Mutating a nanobody against the thiamine biosynthesis protein ThiS

The target is the thiamine biosynthesis protein ThiS from Spirochaetota.

Target sequence: MRLKMNIKVNGEIIEIEENLSLIQFLQNKNIPEKKIIIEKNKTILSDLNAFLKEGDVLEIIRLVGGG

Starting nanobody sequence: QVQLVESGGGLVQAGDSLRLSCAASGRTDSILFMAWFRQAPGKEREFVAAILWSGGFTYYADSVRGRFTISKDNAKNTVNLRMNSLKSEDTAIYYCAALTSARPKNLVDPESYSYWGQGTQVTVSS

The predicted pose of the binder on its target:
């Protein structure tokens, strides 16, 4: 049994599995890692292998119109 | 709740430089990005440049990359756009805009921005 935790993404609180990495989270949501900016807890992330923690605040911003 | 006021526009010749400023007031702690957009006569409002309010990340439209520089001074709650090597194609009303945290964002889409200034005219003559 895996424990769950809450993070906030673009203003919405979501429940995820503990020990989930940022790249795994993006894959689970079908969010391509190119042409986006990710701010975690007010810091731009460059390491997509970093693990997410309870209460993390993510802002995911697209860099191009329409995709 | 966020008020934006632009200044610094004017009439210049092609090849000149100009510096625009945008003063932000109110709930500035809610700002994620500050950006400049522009609108030429008969055209839609288009993205120019953006800067992350809490950091130093910048992003530019291809048409201005290498010529324009966006910068900020968080102590003064201002964002600046230094425009070098101006061309007649840069003639437009320039708008300051603020993107706040909420819902998925697209940095280059005007609809992603909640707050706008009044605009300042930049006219580049040849």
């Amino acid at each position: 049994m895996r424990l769950k935790m809450n993070i906030k993404v673009n203003g919405e609180i979501i429940e995820i599995e503990e020990n989930l990495s940022l790249i795994q989270f993006l894959q689970n949501k079908n969010i391509p890692e190119k042409k986006i900016i990710i701010e975690k807890n007010k810091t731009i992330l460059s390491d997509l292998n970093a693990f997410l923690k309870e209460g993390d605040v993510l802002e995911i911003i697209r860099l191009v119109g329409g995709g | 709740q966020v008020q934006l006021v632009e200044s610094g526009g004017g009439l210049v010749q092609a090849g000149d430089s100009l510096r625009l400023s945008c003063a932000a007031s109110g709930r500035t702690d809610s700002i994620l990005f500050m950006a400049w957009f522009r609108q030429a006569p008969g055209k839609e409002r288009e993205f120019v440049a953006a800067i992350l309010w809490s950091g130093g990340f910048t992003y530019y439209a291809d048409s201005v990359r290498g010529r324009f520089t966006i910068s900020k001074d968080n102590a003064k709650n201002t964002v600046n756009l230094r425009m070098n090597s101006l061309k007649s194609e840069d003639t437009a009303i320039y708008y300051c805009a603020a993107l706040t945290s909420a819902r998925p964002k697209n940095l280059v889409d005007p609809e992603s921005y909640s707050y706008w200034g009044q605009g300042t005219q930049v006219t580049v003559s040849s």

All structures and effects on binding described here are computed predictions, not measurements.

Step 1 mutates the nanobody, numbered sequentially along its chain, from G to D at position 56 in CDR2 and S to P at position 101 in CDR3. Predicted affinity is essentially unchanged. Neither version can be placed reliably on the target, and the starting nanobody remains the parent sequence.

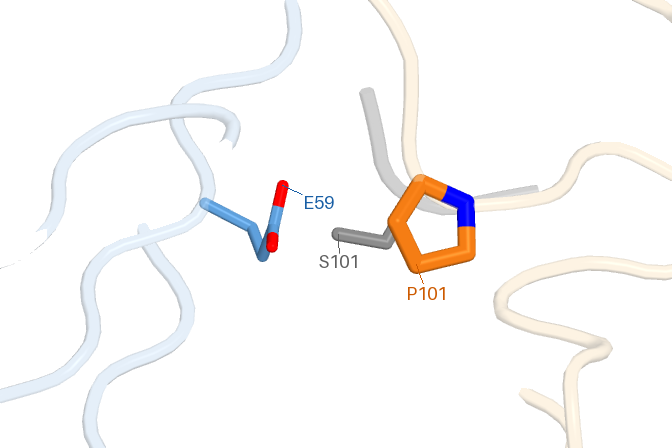
S to P at position 101 near target E59, with the old side chain gray, the new one orange and the target blue. Only one of the repeated predictions is pictured each time, with dashes for its possible hydrogen bonds; the description keeps to bonds found in a majority of the models.

Step 2 combines F to R at position 33 in CDR1, L to F at 52 and Y to H at 59 in CDR2, and A to R at 102 in CDR3. Predicted affinity stays about level, so none is kept. A defined pose does appear, with binder F52 against target I37, E39, I44 and I61 and binder R102 paired with target E59, but these contacts bring no overall gain.

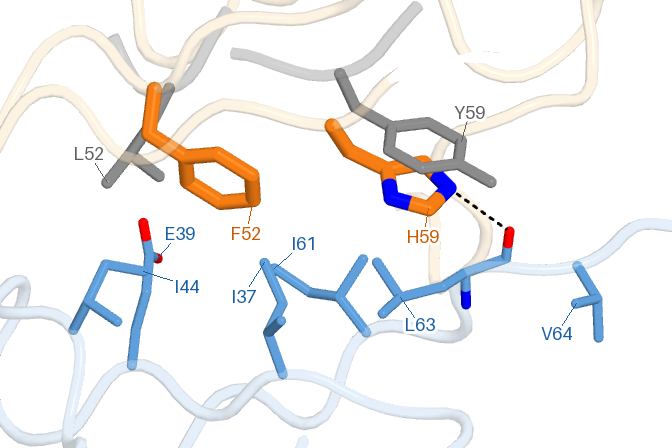
L to F at position 52 and Y to H at 59, with target I37, E39, I44, I61 and L63.

Step 3 changes S to R at position 101 and A to G at 102. The modelled interface improves, and this becomes the parent sequence. Binder R101 forms a salt bridge with target E39 and lies against K42 and E59, while the G102 backbone hydrogen-bonds to E59. Arginine suits this acidic patch and glycine may help the loop fit, though their contributions cannot be separated.

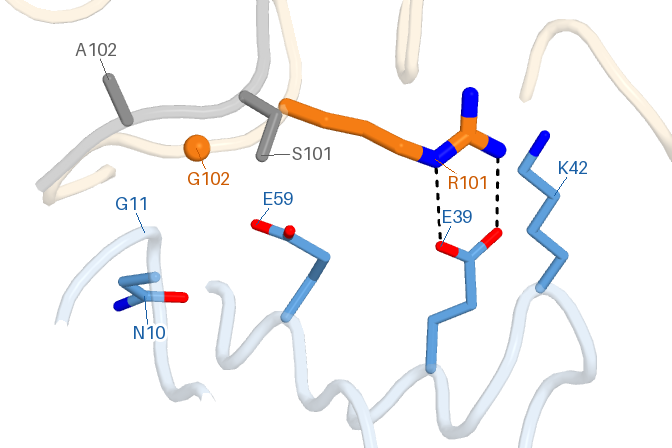
S to R at position 101 and A to G at 102, with target E39, K42 and E59.

Step 4 tries Y to N at position 59 and R to F at 101. The pair is predicted to weaken binding and is dropped. In the parent sequence, Y59 rests on target L63 and hydrogen-bonds to its backbone. Removing that ring along with the charge facing target E39 may be why the pose becomes uncertain.

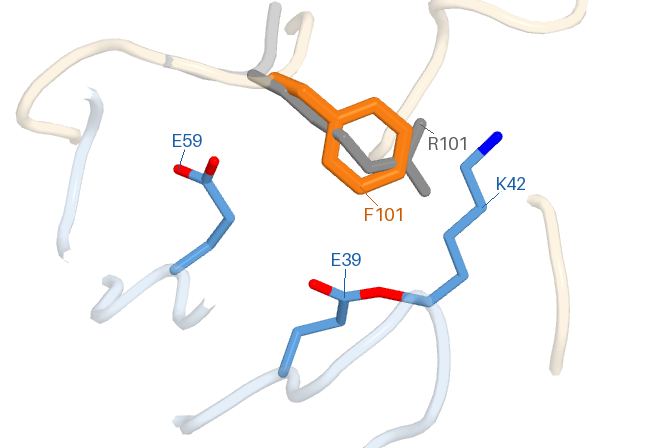
R to F at position 101, with target E39, K42 and E59.

Step 5 changes R to G at position 103 and P to E at 104 in CDR3. Predicted affinity rises, and both are carried forward. The contacts do not explain why: before and after, binder residue 103 makes a backbone hydrogen bond with target N10, which residue 104 only grazes.

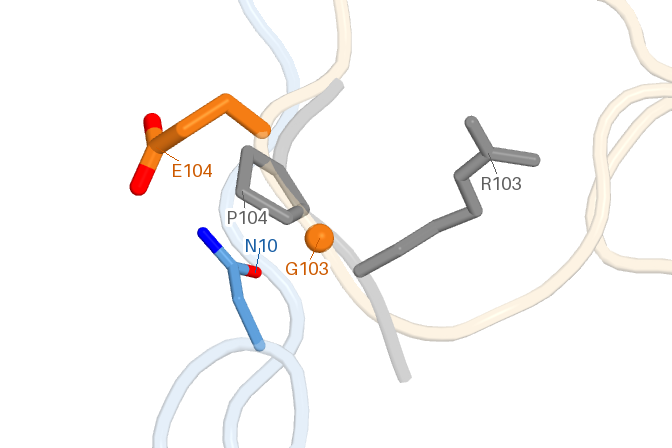
R to G at position 103 and P to E at 104, with target N10.

Step 6 spans all three loops, with L to D at position 32, S to N at 54, L to T at 99 and L to N at 107. The modelled interface deteriorates sharply, leaving no reliable pose, and the parent sequence stands. Binder L32 had covered target I61, and L107 both I61 and L63. Polar replacements probably suit this hydrophobic surface poorly, although no single mutation can be blamed.

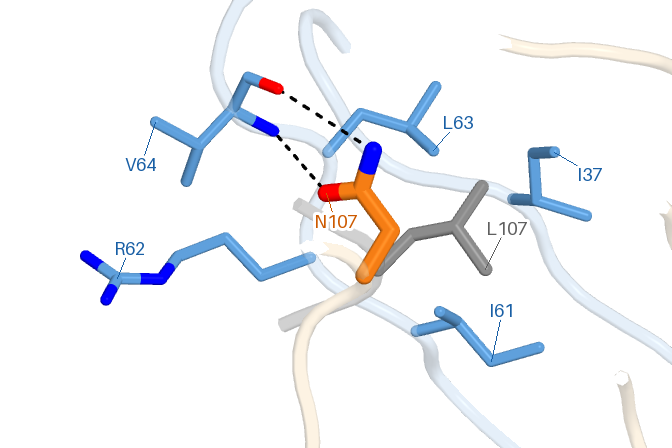
L to N at position 107, with target I61, R62 and L63.

Step 7 pairs F to Y at position 57 in CDR2 with K to S at 105 in CDR3. Predicted affinity falls, and neither is kept. Either ring meets target I37. Serine preserves the backbone hydrogen bond to target R62 but loses the lysine's salt bridge to E59 and hydrogen bond to N10, a plausible cost in this setting.

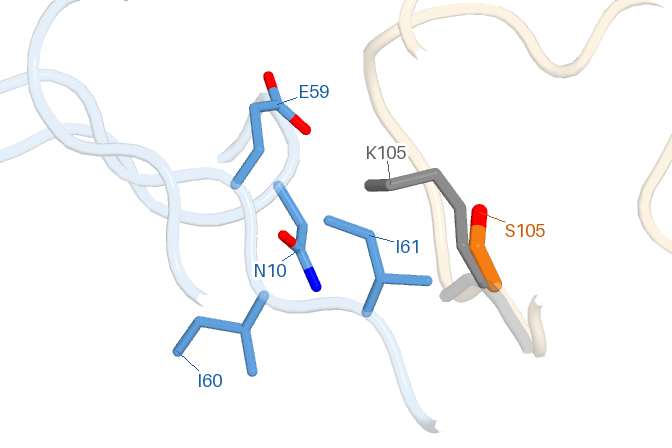
K to S at position 105, with target N10, E59 and I61.

Step 8 introduces F to W at position 57 and V to T at 108 in CDR3. Together they are predicted to strengthen binding, and they enter the parent sequence. The larger ring reaches target I44 as well as I37, while T108 trades packing against target L63 for a hydrogen bond to the V64 backbone. Either change could account for the gain.

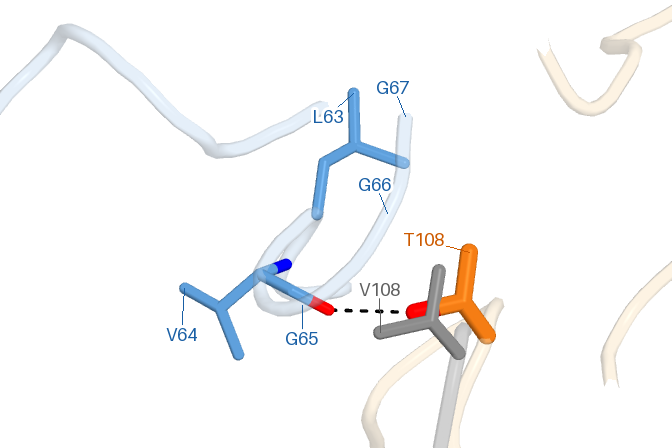
V to T at position 108, with target L63, V64 and G65.

Step 9 changes K to S at position 105 and N to V at 106. This is predicted to impair binding and is discarded. Binder V106 extends its contact from target R62 to V64 and G65, but that apparently fails to offset losing the lysine's interactions with target N10, E59 and I61.

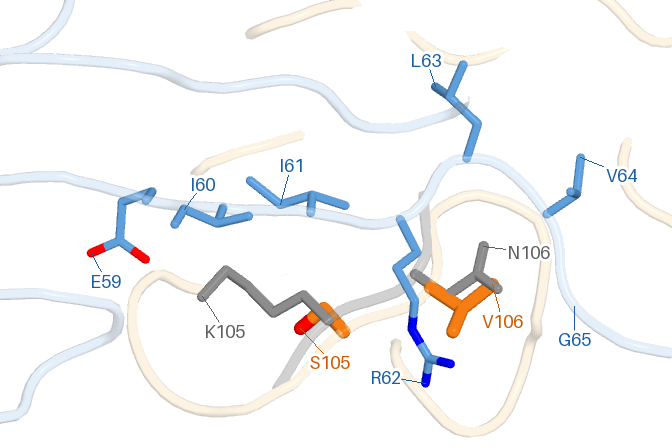
K to S at position 105 and N to V at 106, with target E59, I61, R62 and V64.

Step 10 combines W to Y at position 57 with K to S at 105. Predicted affinity falls steeply, so the parent sequence is retained. The smaller ring no longer reaches target I44, and the lysine's polar links to N10 and E59 vanish again. The losses may compound each other.

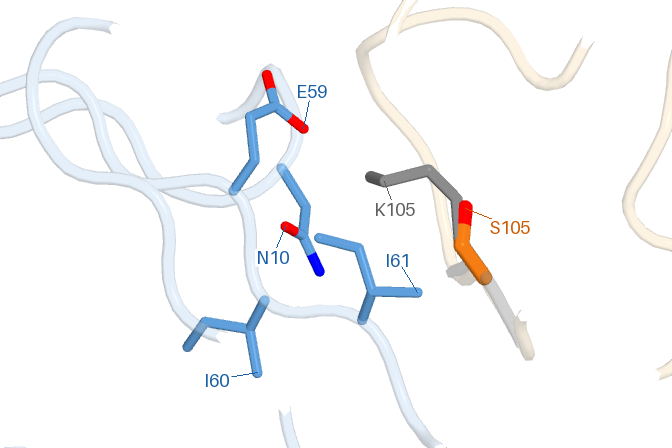
K to S at position 105, with target N10, E59 and I61.

Step 11 mutates K to N at position 105 and N to A at 106. The modelled interface deteriorates greatly, and both are rejected. Unlike serine, N105 loses even the backbone bond to target R62. Binder R101 also gives up its salt bridge to target E39, and G103 its bond to N10, suggesting a disturbance along CDR3.

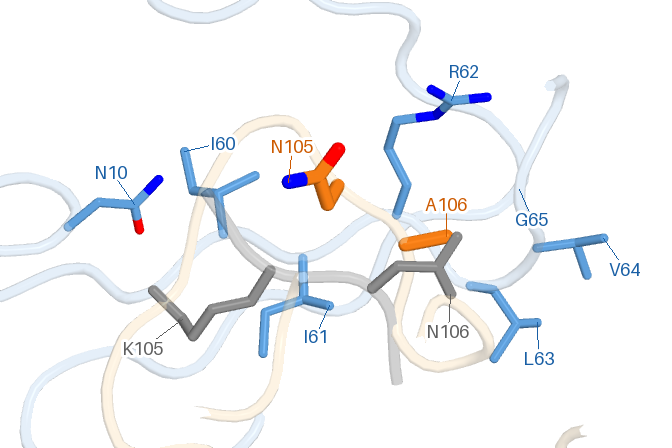
K to N at position 105 and N to A at 106, with target N10, I61, R62 and V64.

Step 12 tests W to V at position 57 and N to V at 106. Predicted binding hardly changes, and the parent sequence stays. Binder V57 loses touch with target I37 and I44, but Y59 picks up I37 and V106 adds target V64, so gains and losses may cancel.

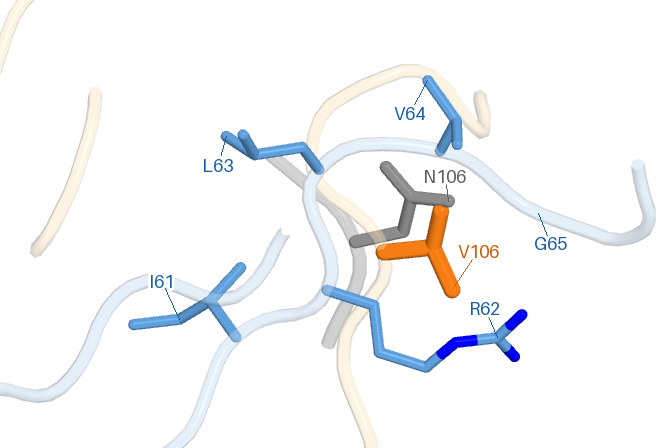
N to V at position 106, with target R62 and V64.

Step 13 changes Y to A at position 59 and E to R at 104. These mutations are predicted to weaken binding severely and are dropped. Alanine cannot reach target L63 as the tyrosine does. In the current parent sequence, E104 forms a salt bridge with target R62, which the charge reversal removes. Both losses probably matter.

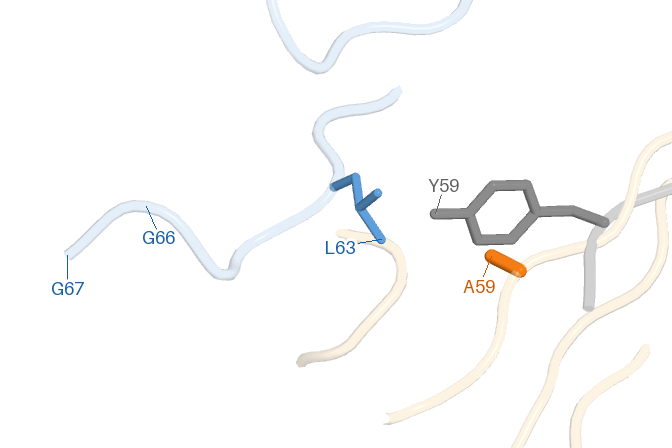
Y to A at position 59, with target L63, G66 and G67.

Step 14 trims L to A at position 52 and N to G at 106. Predicted affinity falls, and neither is adopted. Packing against target I44 and R62, respectively, dwindles to glancing contact. The nanobody shifts on the target, which suggests that one or both side chains help to seat it.

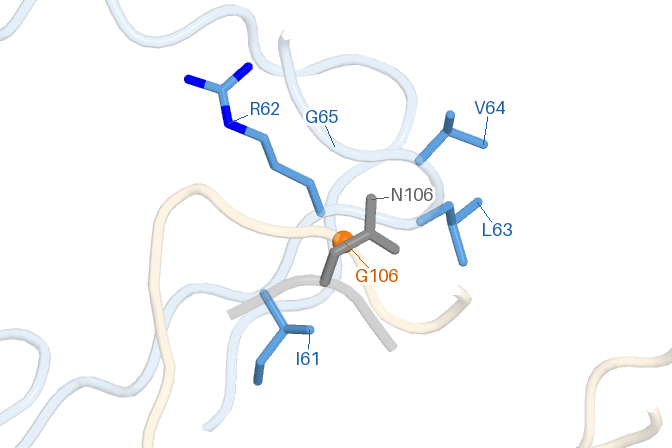
N to G at position 106, with target R62, L63, V64 and G65.

Step 15 brings R to N at position 101 and K to Y at 105. The combination is predicted to impair binding greatly and is set aside. The nanobody can no longer be placed with confidence, plausibly because the positive partners of target E39 and E59 disappear together.

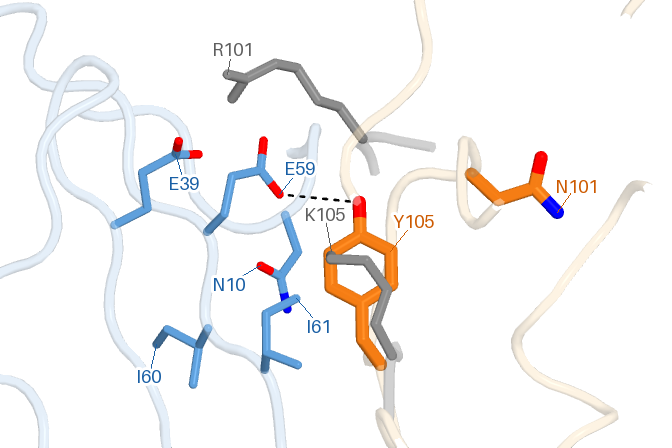
R to N at position 101 and K to Y at 105, with target N10, E39, E59 and I61.

Step 16 combines W to Y at position 57 with T to R at 100, K to S at 105 and N to V at 106. The modelled interface improves, giving a new parent sequence. Binder Y57 now touches both target I37 and I44, V106 rests on V64, and S105 keeps the backbone bond to R62. Binder S54 gains a hydrogen bond to target E39, and T108 to the L63 backbone.

The lysine is therefore dispensable here, despite steps 7, 9 and 10. R100 might restore the loop's positive charge, but it makes no lasting target contact and is never tested alone. The contacts do not fully explain this reversal.

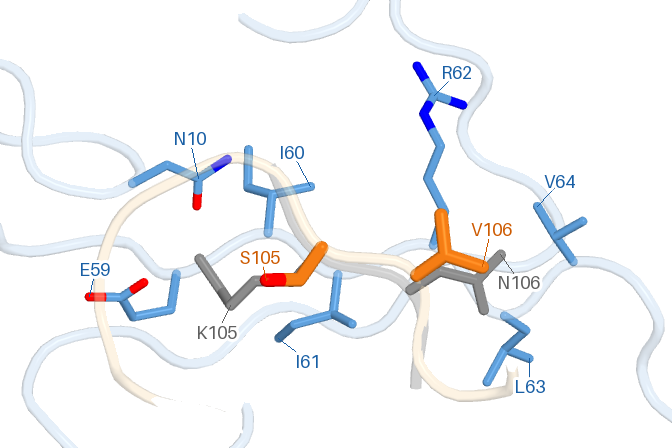
K to S at position 105 and N to V at 106, with target E59, I61, R62 and V64.

Step 17 changes L to I at position 52, Y to W at 59, R to Y at 101 and S to A at 105. Predicted affinity falls, and the parent sequence is kept. Each new residue adds some packing, but Y101 offers target E39 a hydrogen bond in place of a salt bridge, and binder Y57 leaves target I37. The lost charge is a likely contributor, consistent with steps 4 and 15.

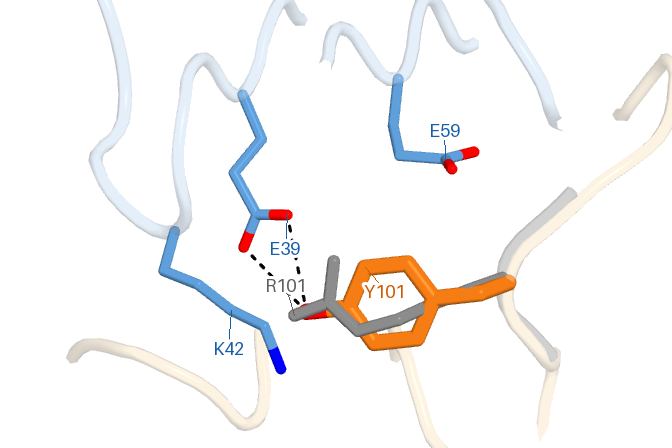
R to Y at position 101, with target E39, K42 and E59.

The best design is that of step 16, with a modelled interface far better than at the start. It carries the new residues Y57, R100, R101, G102, G103, E104, S105, V106 and T108.

Final sequence: QVQLVESGGGLVQAGDSLRLSCAASGRTDSILFMAWFRQAPGKEREFVAAILWSGGYTYYADSVRGRFTISKDNAKNTVNLRMNSLKSEDTAIYYCAALRRGGESVLTDPESYSYWGQGTQVTVSS

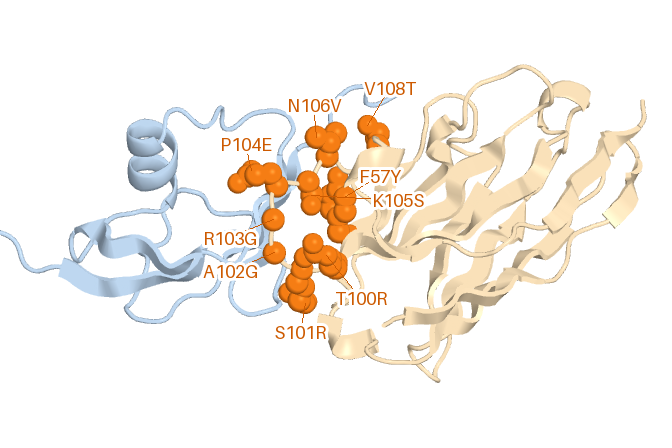
The final complex, with the target pale blue, the nanobody pale orange and side chains that differ from the start as orange spheres.

The predictions favor a binder that covers this target's hydrophobic strand surface and brings positive charge to the neighbouring E39 and E59. Binder L32 and F33 cover target I61, L52 and an aromatic residue at 57 cover I44 and I37, and Y59, L107 and V106 cover L63 and V64. Arginine at 101 pairs with target E39, supported by a hydrogen bond from S54. Glycines at 102 and 103, together with residues 105 and 107, offer backbone hydrogen bonds to target E59, N10 and R62, while T108 bonds to the L63 backbone.

The predictions disfavor combinations that remove the charge at binder position 101, put polar residues at 32 and 107, strip the side chains at 52 and 106, or shrink 59 while reversing the charge at 104. Positions 57 and 105 depend on the rest of the sequence, so mutations there are best judged in combination.